# A minibinder on the strand and helix surface of a GNAT acetyltransferase

The binder covered a patch of a GNAT family N-acetyltransferase formed by the enzyme's N-terminal strand and a neighboring helix. The strand offered backbone groups for pairing, while the helix presented a mix of charged, polar and nonpolar side chains. All structures were computer models, and the effects on binding were predicted from them rather than measured.

Target sequence: MQTLEIRPAAAADLPAITEIYEHAVRYGTATFELIPPDLDEMTRRFNVLMEGGFPYFVAALEGRVVGYAYAGAYRPRPAYRFTVENSVYLQPAIHRRGVGLKLLQRLIAECEARGYRQMIAVIGDSANAGSIGVHTKCGFQMIGTHPDVGFKFGRWLDTVMMQRALGAGGTTLPAG

Starting binder, 63 residues: MEEMKLRREQHGDIRYIVVSITYENEEGKEEEIIFHYPEEEFKGKSDEEILEVVREIFEEINR

In silico complex, binder last:
């Protein structure tokens, strides 16, 4: 029996998270970052998110971290404070048990519990049918595409914008 | 056929509700998934209510 655990990330997970992100930076279009950050920089980014009170999860398959997901501020201006942006990254070889879907759904549930009202997905590139499909299955709707806004691997890349409501969304006013 | 169990664990200052789900995959083999939730997220809910919320999430994922 294989066991998949989805749990809050801890500092001990950061080496594995760094390796997963490095592969995404070097070989994928899901991030437009060009130079992989090292462990010290990834730790700094993690600590900033924790200080901001944002959720950060890992998926561990048989005790080995195979993916991670977190939320952060969509934009820094205070009027955006109820809107988050998600990030999900998986080991390149992971293809069973819907790990990305499970991470994203857990992240959605947590952001709802914390009182956020909207979640944004910014997906690189428009050819990323896997990520678009996972977000659609999680209740995100297509908002639009920003064509040719990224440049990586010698070619222009799009960003796809998707969005879903969290909790009551815009149907009620928040308490703050 | 899925089987769900709920327990509580303390990790640092946060108490978690830990839900394990054992189910058959598409190949007929048993698999387990474990979720961790801060207990405060389910304040005022019974264990049965918590399991129903988590069951709905799990069934959506496995459709």
């Amino acid at each position: 029996m294989q066991t998949l655990e989805i749990r809050p990330a801890a500092a001990a997970d950061l080496p594995a998270i760094t390796e997963i992100y490095e592969h995404a930076v070097r070989y994928g279009t899901a991030t437009f970052e060009l130079i992989p950050p090292d462990l010290d920089e990834m730790t700094r980014r993690f600590n900033v998110l924790m200080e901001g009170g944002f959720p950060y999860f890992v998926a561990a398959l048989e005790g080995r971290v195979v993916g991670y997901a977190y939320a952060g501020a969509y934009r820094p201006r205070p009027a955006y404070r109820f809107t988050v942006e998600n990030s999900v990254y998986l080991q390149p070889a992971i293809h069973r048990r819907g790990v990305g879907l499970k991470l994203l759904q857990r992240l959605i549930a947590e952001c709802e519990a914390r009182g956020y009202r909207q979640m944004i997905a910014v997906i690189g590139d428009s050819a990323n049918a896997g990520s678009i499909g996972v977000h659609t299955k999680c209740g995100f709707q297509m908002i639009g595409t920003h064509p040719d806004v990224g440049f990586k691997f010698g070619r222009w890349l799009d960003t796809v914008m998707m969005q879903r409501a969290l909790g009551a969304g815009g149907t009620t006013l928040p308490a703050g | 056929m899925e089987e769900m169990k709920l327990r509580r664990e303390q990790h640092g200052d946060i108490r978690y509700i830990v839900v394990s789900i054992t189910y058959e995959n598409e190949e007929g083999k048993e698999e387990e998934i474990i979720f961790h939730y801060p207990e405060e997220e389910f304040k005022g809910k019974s264990d049965e209510e918590i399991l129903e919320v988590v069951r709905e999430i799990f069934e959506e994922i496995n459709r």

In the starting model, the binder's third strand ran along the target's strand, with backbone hydrogen bonds joining binder Glu32, Ile34 and His36 to the target's Gln2, Leu4 and Ile6. Binder Tyr37 and Ile61 rested against the target helix. Each mutant carried one swap in the binder and was compared with the running best, initially the starting design.

## The strand beside the target's N-terminus

Glu32Leu was expected to hurt binding. The glutamate had touched target Met1 and Thr3 and hydrogen-bonded to Thr3, while also making backbone bonds with target Gln2, Leu4 and Arg97. The mutant could not be placed reliably, so its contacts were unknown, but leucine's inability to form a side-chain hydrogen bond was a plausible cause.

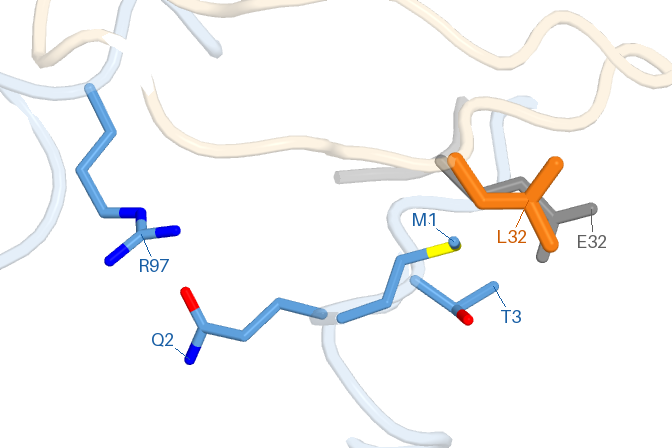
Glu32Leu is shown with target Met1, Gln2, Thr3 and Arg97, with the old side chain in gray, the new one in orange and target residues in blue. Each close-up shows one of several predicted models, with close polar atoms joined by dashes; a bond that most other predictions lack is treated as absent in the text.

Glu30Asp was predicted to make little difference. Both acids lay against target Met1, suggesting that this contact did not need the extra length of glutamate. The starting design remained the running best.

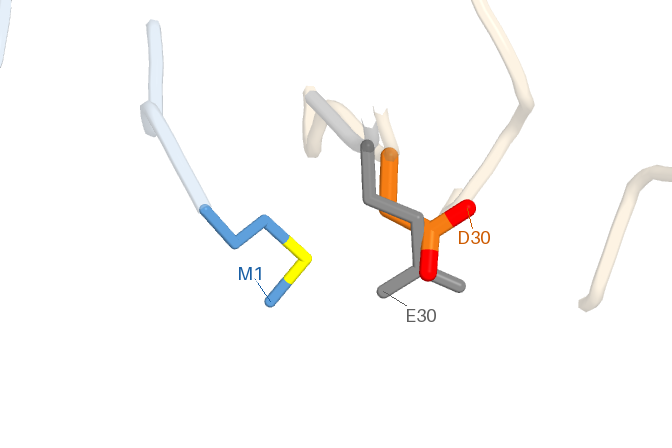
Glu30Asp is shown beside target Met1.

## The helix face and the paired strands

Tyr37Trp was expected to help greatly, and it became the running best. Like the tyrosine, the tryptophan on the third strand leaned against target Arg106. Its larger ring system may have offered more surface to the arginine, whose flat, positive group often favors aromatic partners. The binder's helix also changed contacts, with Ile57 gaining target Ala109 and Ile61 losing target Leu101, so the benefit may not have been purely local.

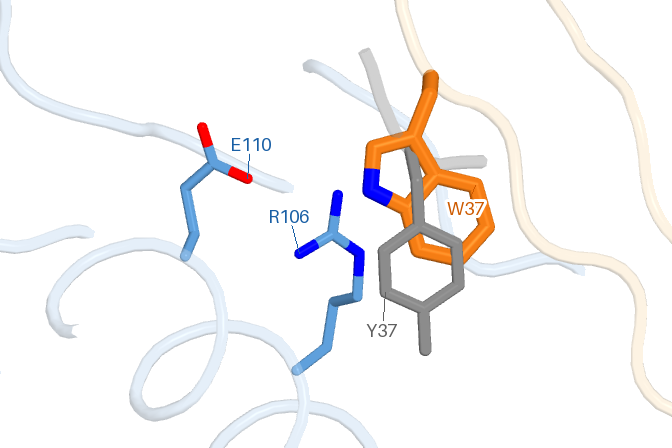
Tyr37Trp is shown with target Arg106 and Glu110.

In the loop after that strand, Glu41Asp was expected to hurt and was not kept. Either acid sat near the like charge of target Glu110, so shortening the side chain did not remove that pairing. Binder Ile33 also lost contact with target Ile6, which may have contributed.

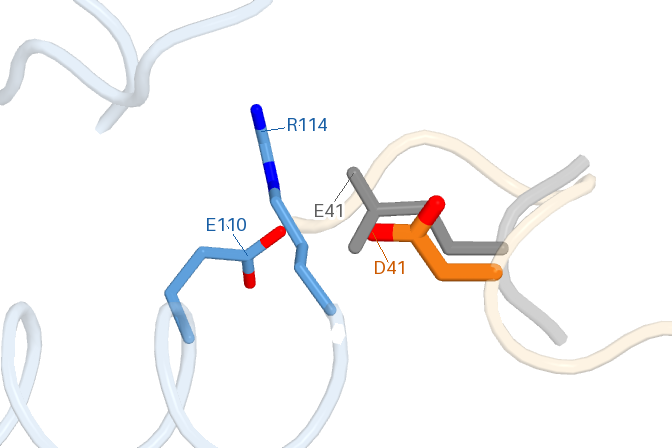
Glu41Asp appears with target Glu110 and Arg114.

The charge reversal Glu32Lys was predicted to hurt badly. Lysine preserved the backbone pairing and the contacts with target Met1 and Thr3, but the hydrogen bond to Thr3 disappeared, as did one between binder Tyr23 and target Lys102. A carboxylate can accept a hydrogen bond from a threonine hydroxyl, whereas charged lysine cannot, which probably favored glutamate.

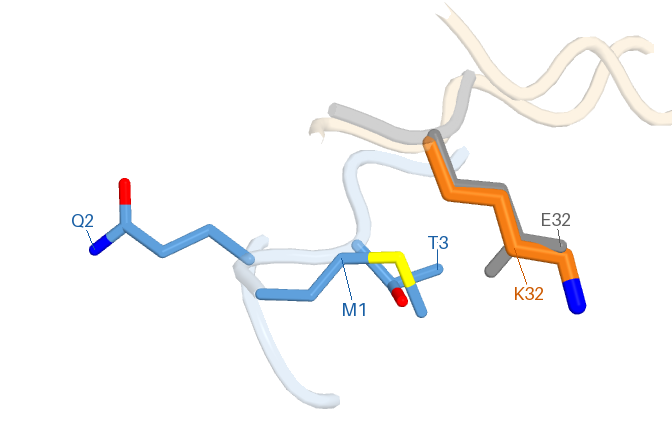
Glu32Lys is drawn with target Met1, Gln2 and Thr3.

Pro38Tyr was expected to help and joined Trp37 in the running best. Proline had only grazed target Pro8, whereas tyrosine settled against it. Aromatic faces often associate well with proline rings, and this one probably extended the useful contact at the end of the paired strands.

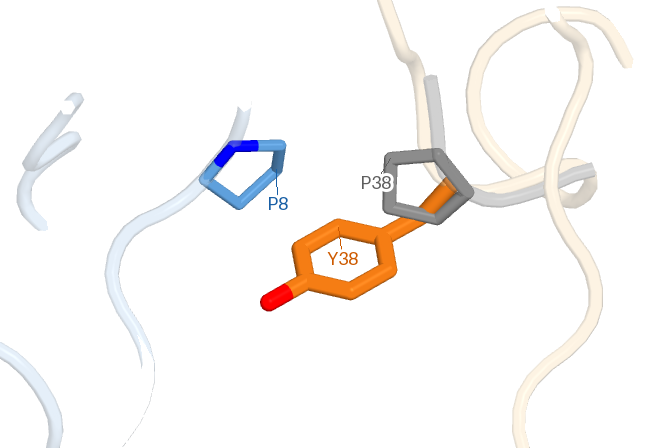
Pro38Tyr is shown beside target Pro8.

On this new background, Glu32Leu was expected to hurt severely. Leucine retained the backbone bonds to target Gln2 and Leu4 and still met Met1 and Thr3, but it lacked the hydrogen bond to Thr3. A new contact between binder Ile33 and target Leu4 did not compensate, suggesting that position 32 needed its polar interaction as well as packing.

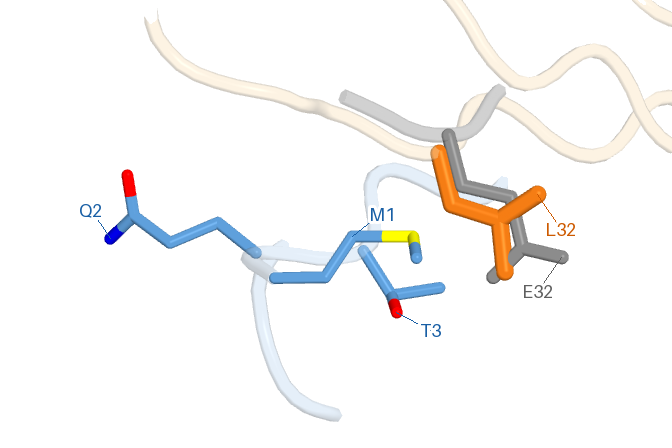
Glu32Leu appears with target Met1, Gln2 and Thr3.

Phe35Ser left predicted binding about the same and was not carried forward. Phenylalanine had spanned target Ile6 and Arg106, while serine only brushed Ile6. Binder Ile57 and Glu60 also lost their respective contacts with target Ala109 and Gln105. In exchange, binder Trp37 reached target Ala109, binder Tyr38 reached target Glu110, and binder Glu41 formed a salt bridge with target Arg106. These gains may have offset the losses.

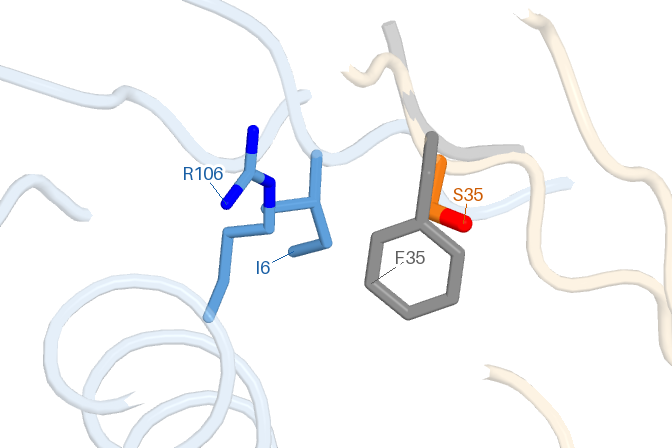
Phe35Ser is shown with target Ile6 and Arg106.

## Along the target's first strand

Glu32Lys, now in the presence of Tyr38, was again expected to hurt greatly. The strands stayed paired, a backbone hydrogen bond to target Arg97 appeared, and binder Ile33 gained target Leu4. The hydrogen bond to target Thr3 was missing once more, making its loss the likeliest common explanation for leucine and lysine.

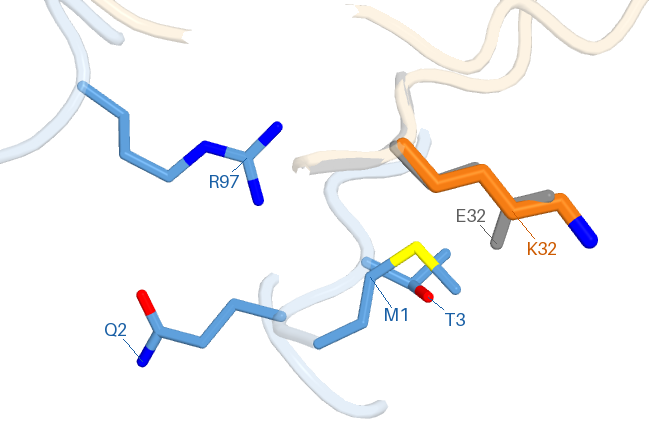
Glu32Lys is drawn with target Met1, Gln2, Thr3 and Arg97.

A repeat of Glu30Asp was expected neither to help nor to hurt. Aspartate maintained the contact with target Met1, as it had in the starting background, and the running best kept its glutamate.

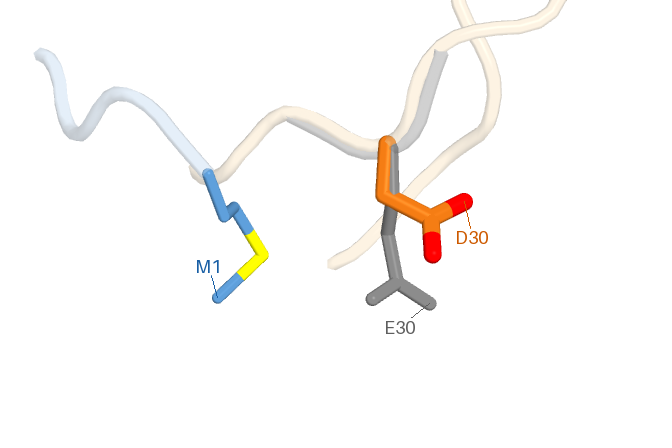
Glu30Asp appears next to target Met1.

Trimming the neighboring side chain with Glu31Ala was predicted to hurt. Both residues made only glancing contact with target Met1 and Gln2, so the contacts did not explain the result. Binder Glu31 had formed a salt bridge with target Arg97 in the starting model, but that bridge was absent from the running best.

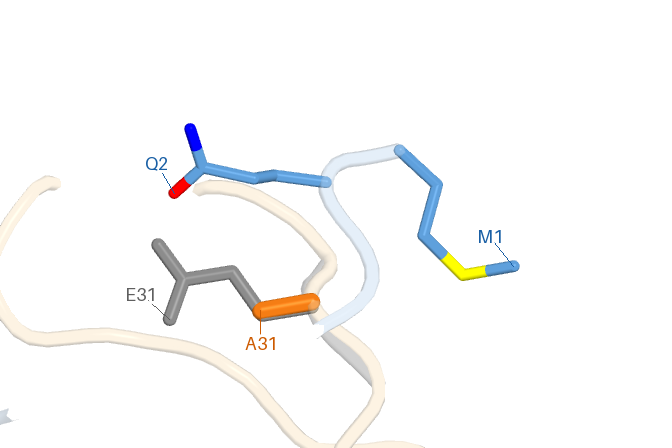
Glu31Ala is shown with target Met1 and Gln2.

Ile34Thr was expected to hurt a great deal. Threonine kept the backbone bonds to target Leu4 and Ile6 but gave up isoleucine's packing against target Thr3 and Glu5. Binder Glu32 also lost its backbone bond to target Gln2, although binder Ile33 gained target Leu4. Both isoleucine and threonine are beta-branched and suit strands, so the missing nonpolar bulk was the more likely problem.

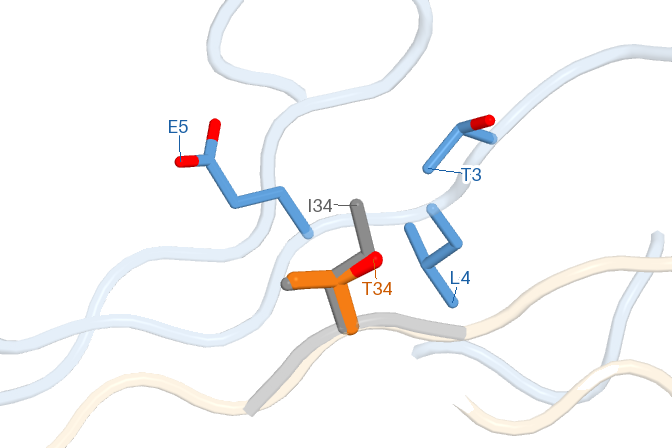
Ile34Thr is drawn with target Thr3, Leu4 and Glu5.

Ile33Leu was predicted to help, and the running best took it on alongside Trp37 and Tyr38. Isoleucine had contacted target Ile6 and Lys102; leucine held those and added Leu4. The isomers branch at different carbons, and leucine's shape apparently fitted better between the target's strand and the aliphatic part of its Lys102.

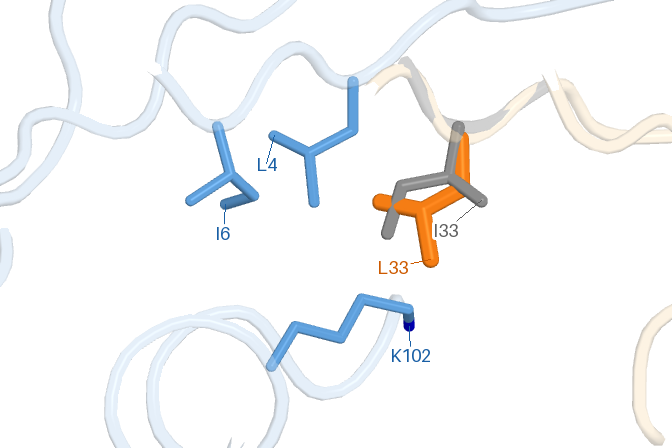
Ile33Leu appears among target Leu4, Ile6 and Lys102.

Glu31Val was expected to hurt severely. Glutamate had scarcely reached target Met1 and Gln2, and the valine mutant gave no trustworthy bound arrangement. Together with the alanine result, this suggested a preference for glutamate over small nonpolar residues, though the contacts did not reveal why.

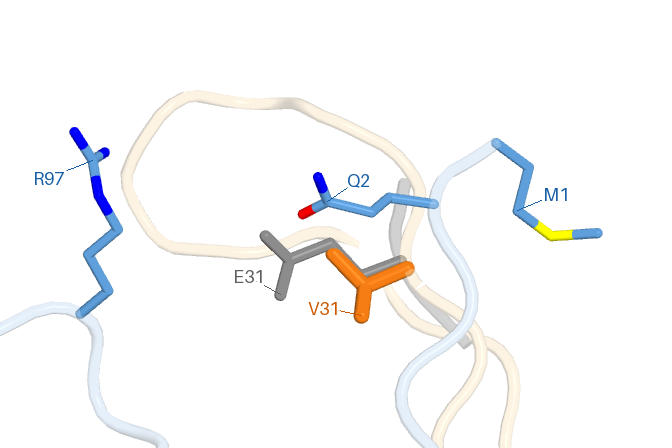
Glu31Val is shown with target Met1, Gln2 and Arg97.

## The target helix and the edges of the interface

On the binder's helix, Ile57Phe was predicted to hurt greatly. Isoleucine had rested on the small target Ala109, whereas phenylalanine lay against target Gln105 and Arg106. Binder Glu60 lost target Gln105, and binder Ile61 lost target Lys102. The bulky ring may have disturbed the fit between the helices, outweighing new contacts from binder His36 to target Pro8 and from binder Tyr38 to target Glu110.

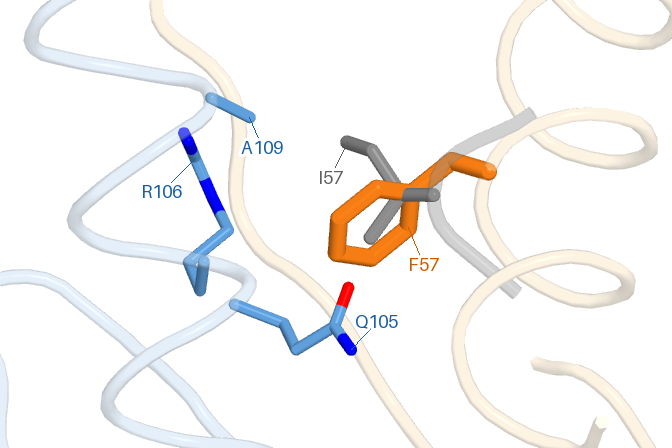
Ile57Phe is drawn with target Gln105, Arg106 and Ala109.

No appreciable change in binding was expected from Glu41Gln. The neutral amide replaced the like-charge pairing with a hydrogen bond to target Glu110. That looked favorable chemically, but this loop contact may have contributed too little to matter, and the swap was not kept.

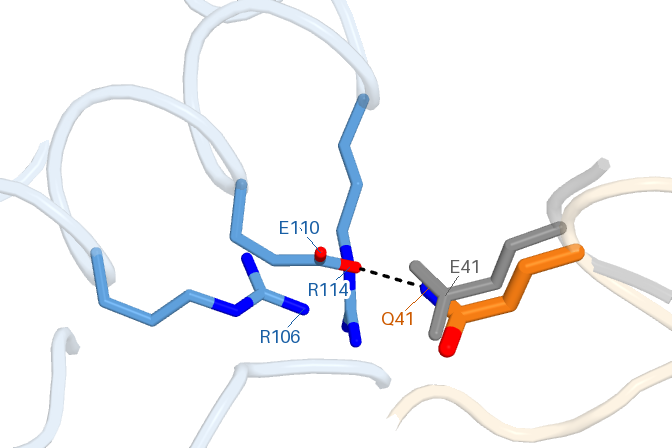
Glu41Gln appears with target Arg106, Glu110 and Arg114.

Glu41Asp was predicted to be roughly neutral this time and was also left out. Aspartate, like glutamate, stayed close to the negative charge of target Glu110. No contact was lost elsewhere, consistent with the earlier penalty having arisen away from the loop.

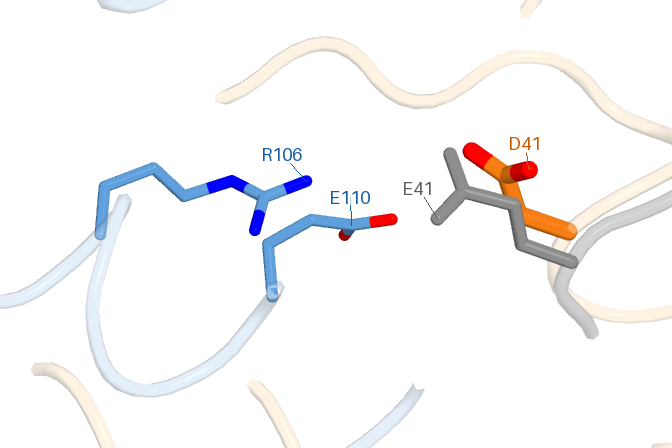
Glu41Asp is shown with target Arg106 and Glu110.

Trp37Glu was expected to hurt badly. It removed the ring that had covered target Arg106, and no dependable model of the complex emerged. Although glutamate could in principle pair with arginine, the results for tyrosine, tryptophan and glutamate suggested that broad aromatic surface mattered more here than opposite charge.

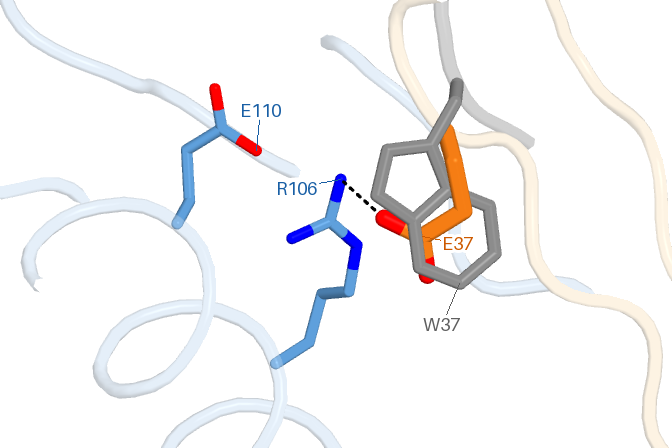
Trp37Glu is drawn with target Arg106 and Glu110.

With Glu30Arg, predicted binding was essentially unchanged, and the running best stood. Glutamate's contact with target Met1 gave way to a light touch on Met1 and Gln2. Tolerance of both a shorter acid and a reversed charge suggested that this side chain contributed little.

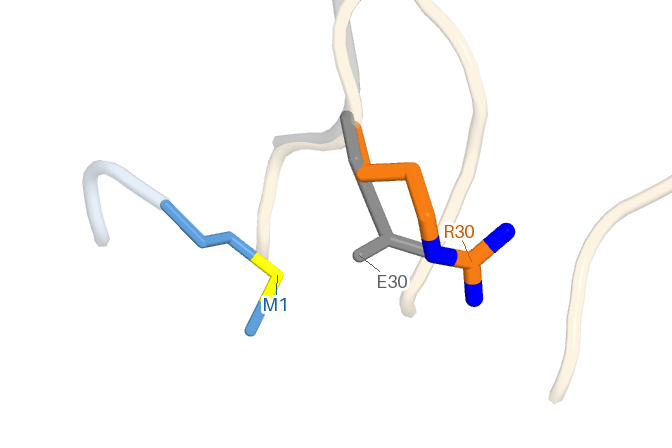
Glu30Arg appears beside target Met1.

## The whole interface

The best design overall was Ile33Leu/Tyr37Trp/Pro38Tyr. It was predicted to bind far better than the starting design, and its interface was modelled with confidence.

Final binder: MEEMKLRREQHGDIRYIVVSITYENEEGKEEELIFHWYEEEFKGKSDEEILEVVREIFEEINR

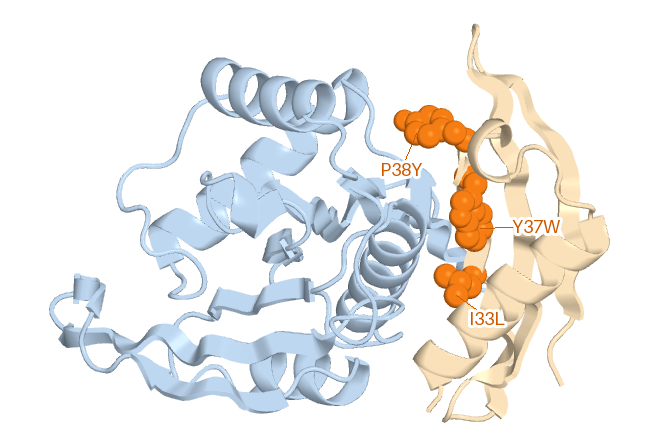
The whole final complex is shown with the target in pale blue, the binder in pale orange and the side chains that differ from the start as orange spheres.

The predictions favored a binder strand paired through positions 32, 34 and 36 with the backbone of target Gln2, Leu4 and Ile6. Along it, the preferred side chains were glutamate at 32 to hydrogen-bond with target Thr3, leucine at 33 to fit among target Leu4, Ile6 and Lys102, and isoleucine at 34 to cover target Thr3 and Glu5. Aromatic residues were favored farther along, with tryptophan at 37 against target Arg106 and tyrosine at 38 against target Pro8. On the binder's helix, isoleucine at 57 suited target Ala109, while Glu60 and Ile61 supplied further contacts but were never varied.

The predictions disfavored leucine or lysine at binder position 32, a smaller polar residue at 34, an acid at 37, a bulky ring at 57, and alanine or valine in place of Glu31. Position 30 tolerated either charge, position 35 tolerated serine, and neither replacement at 41 was expected to help.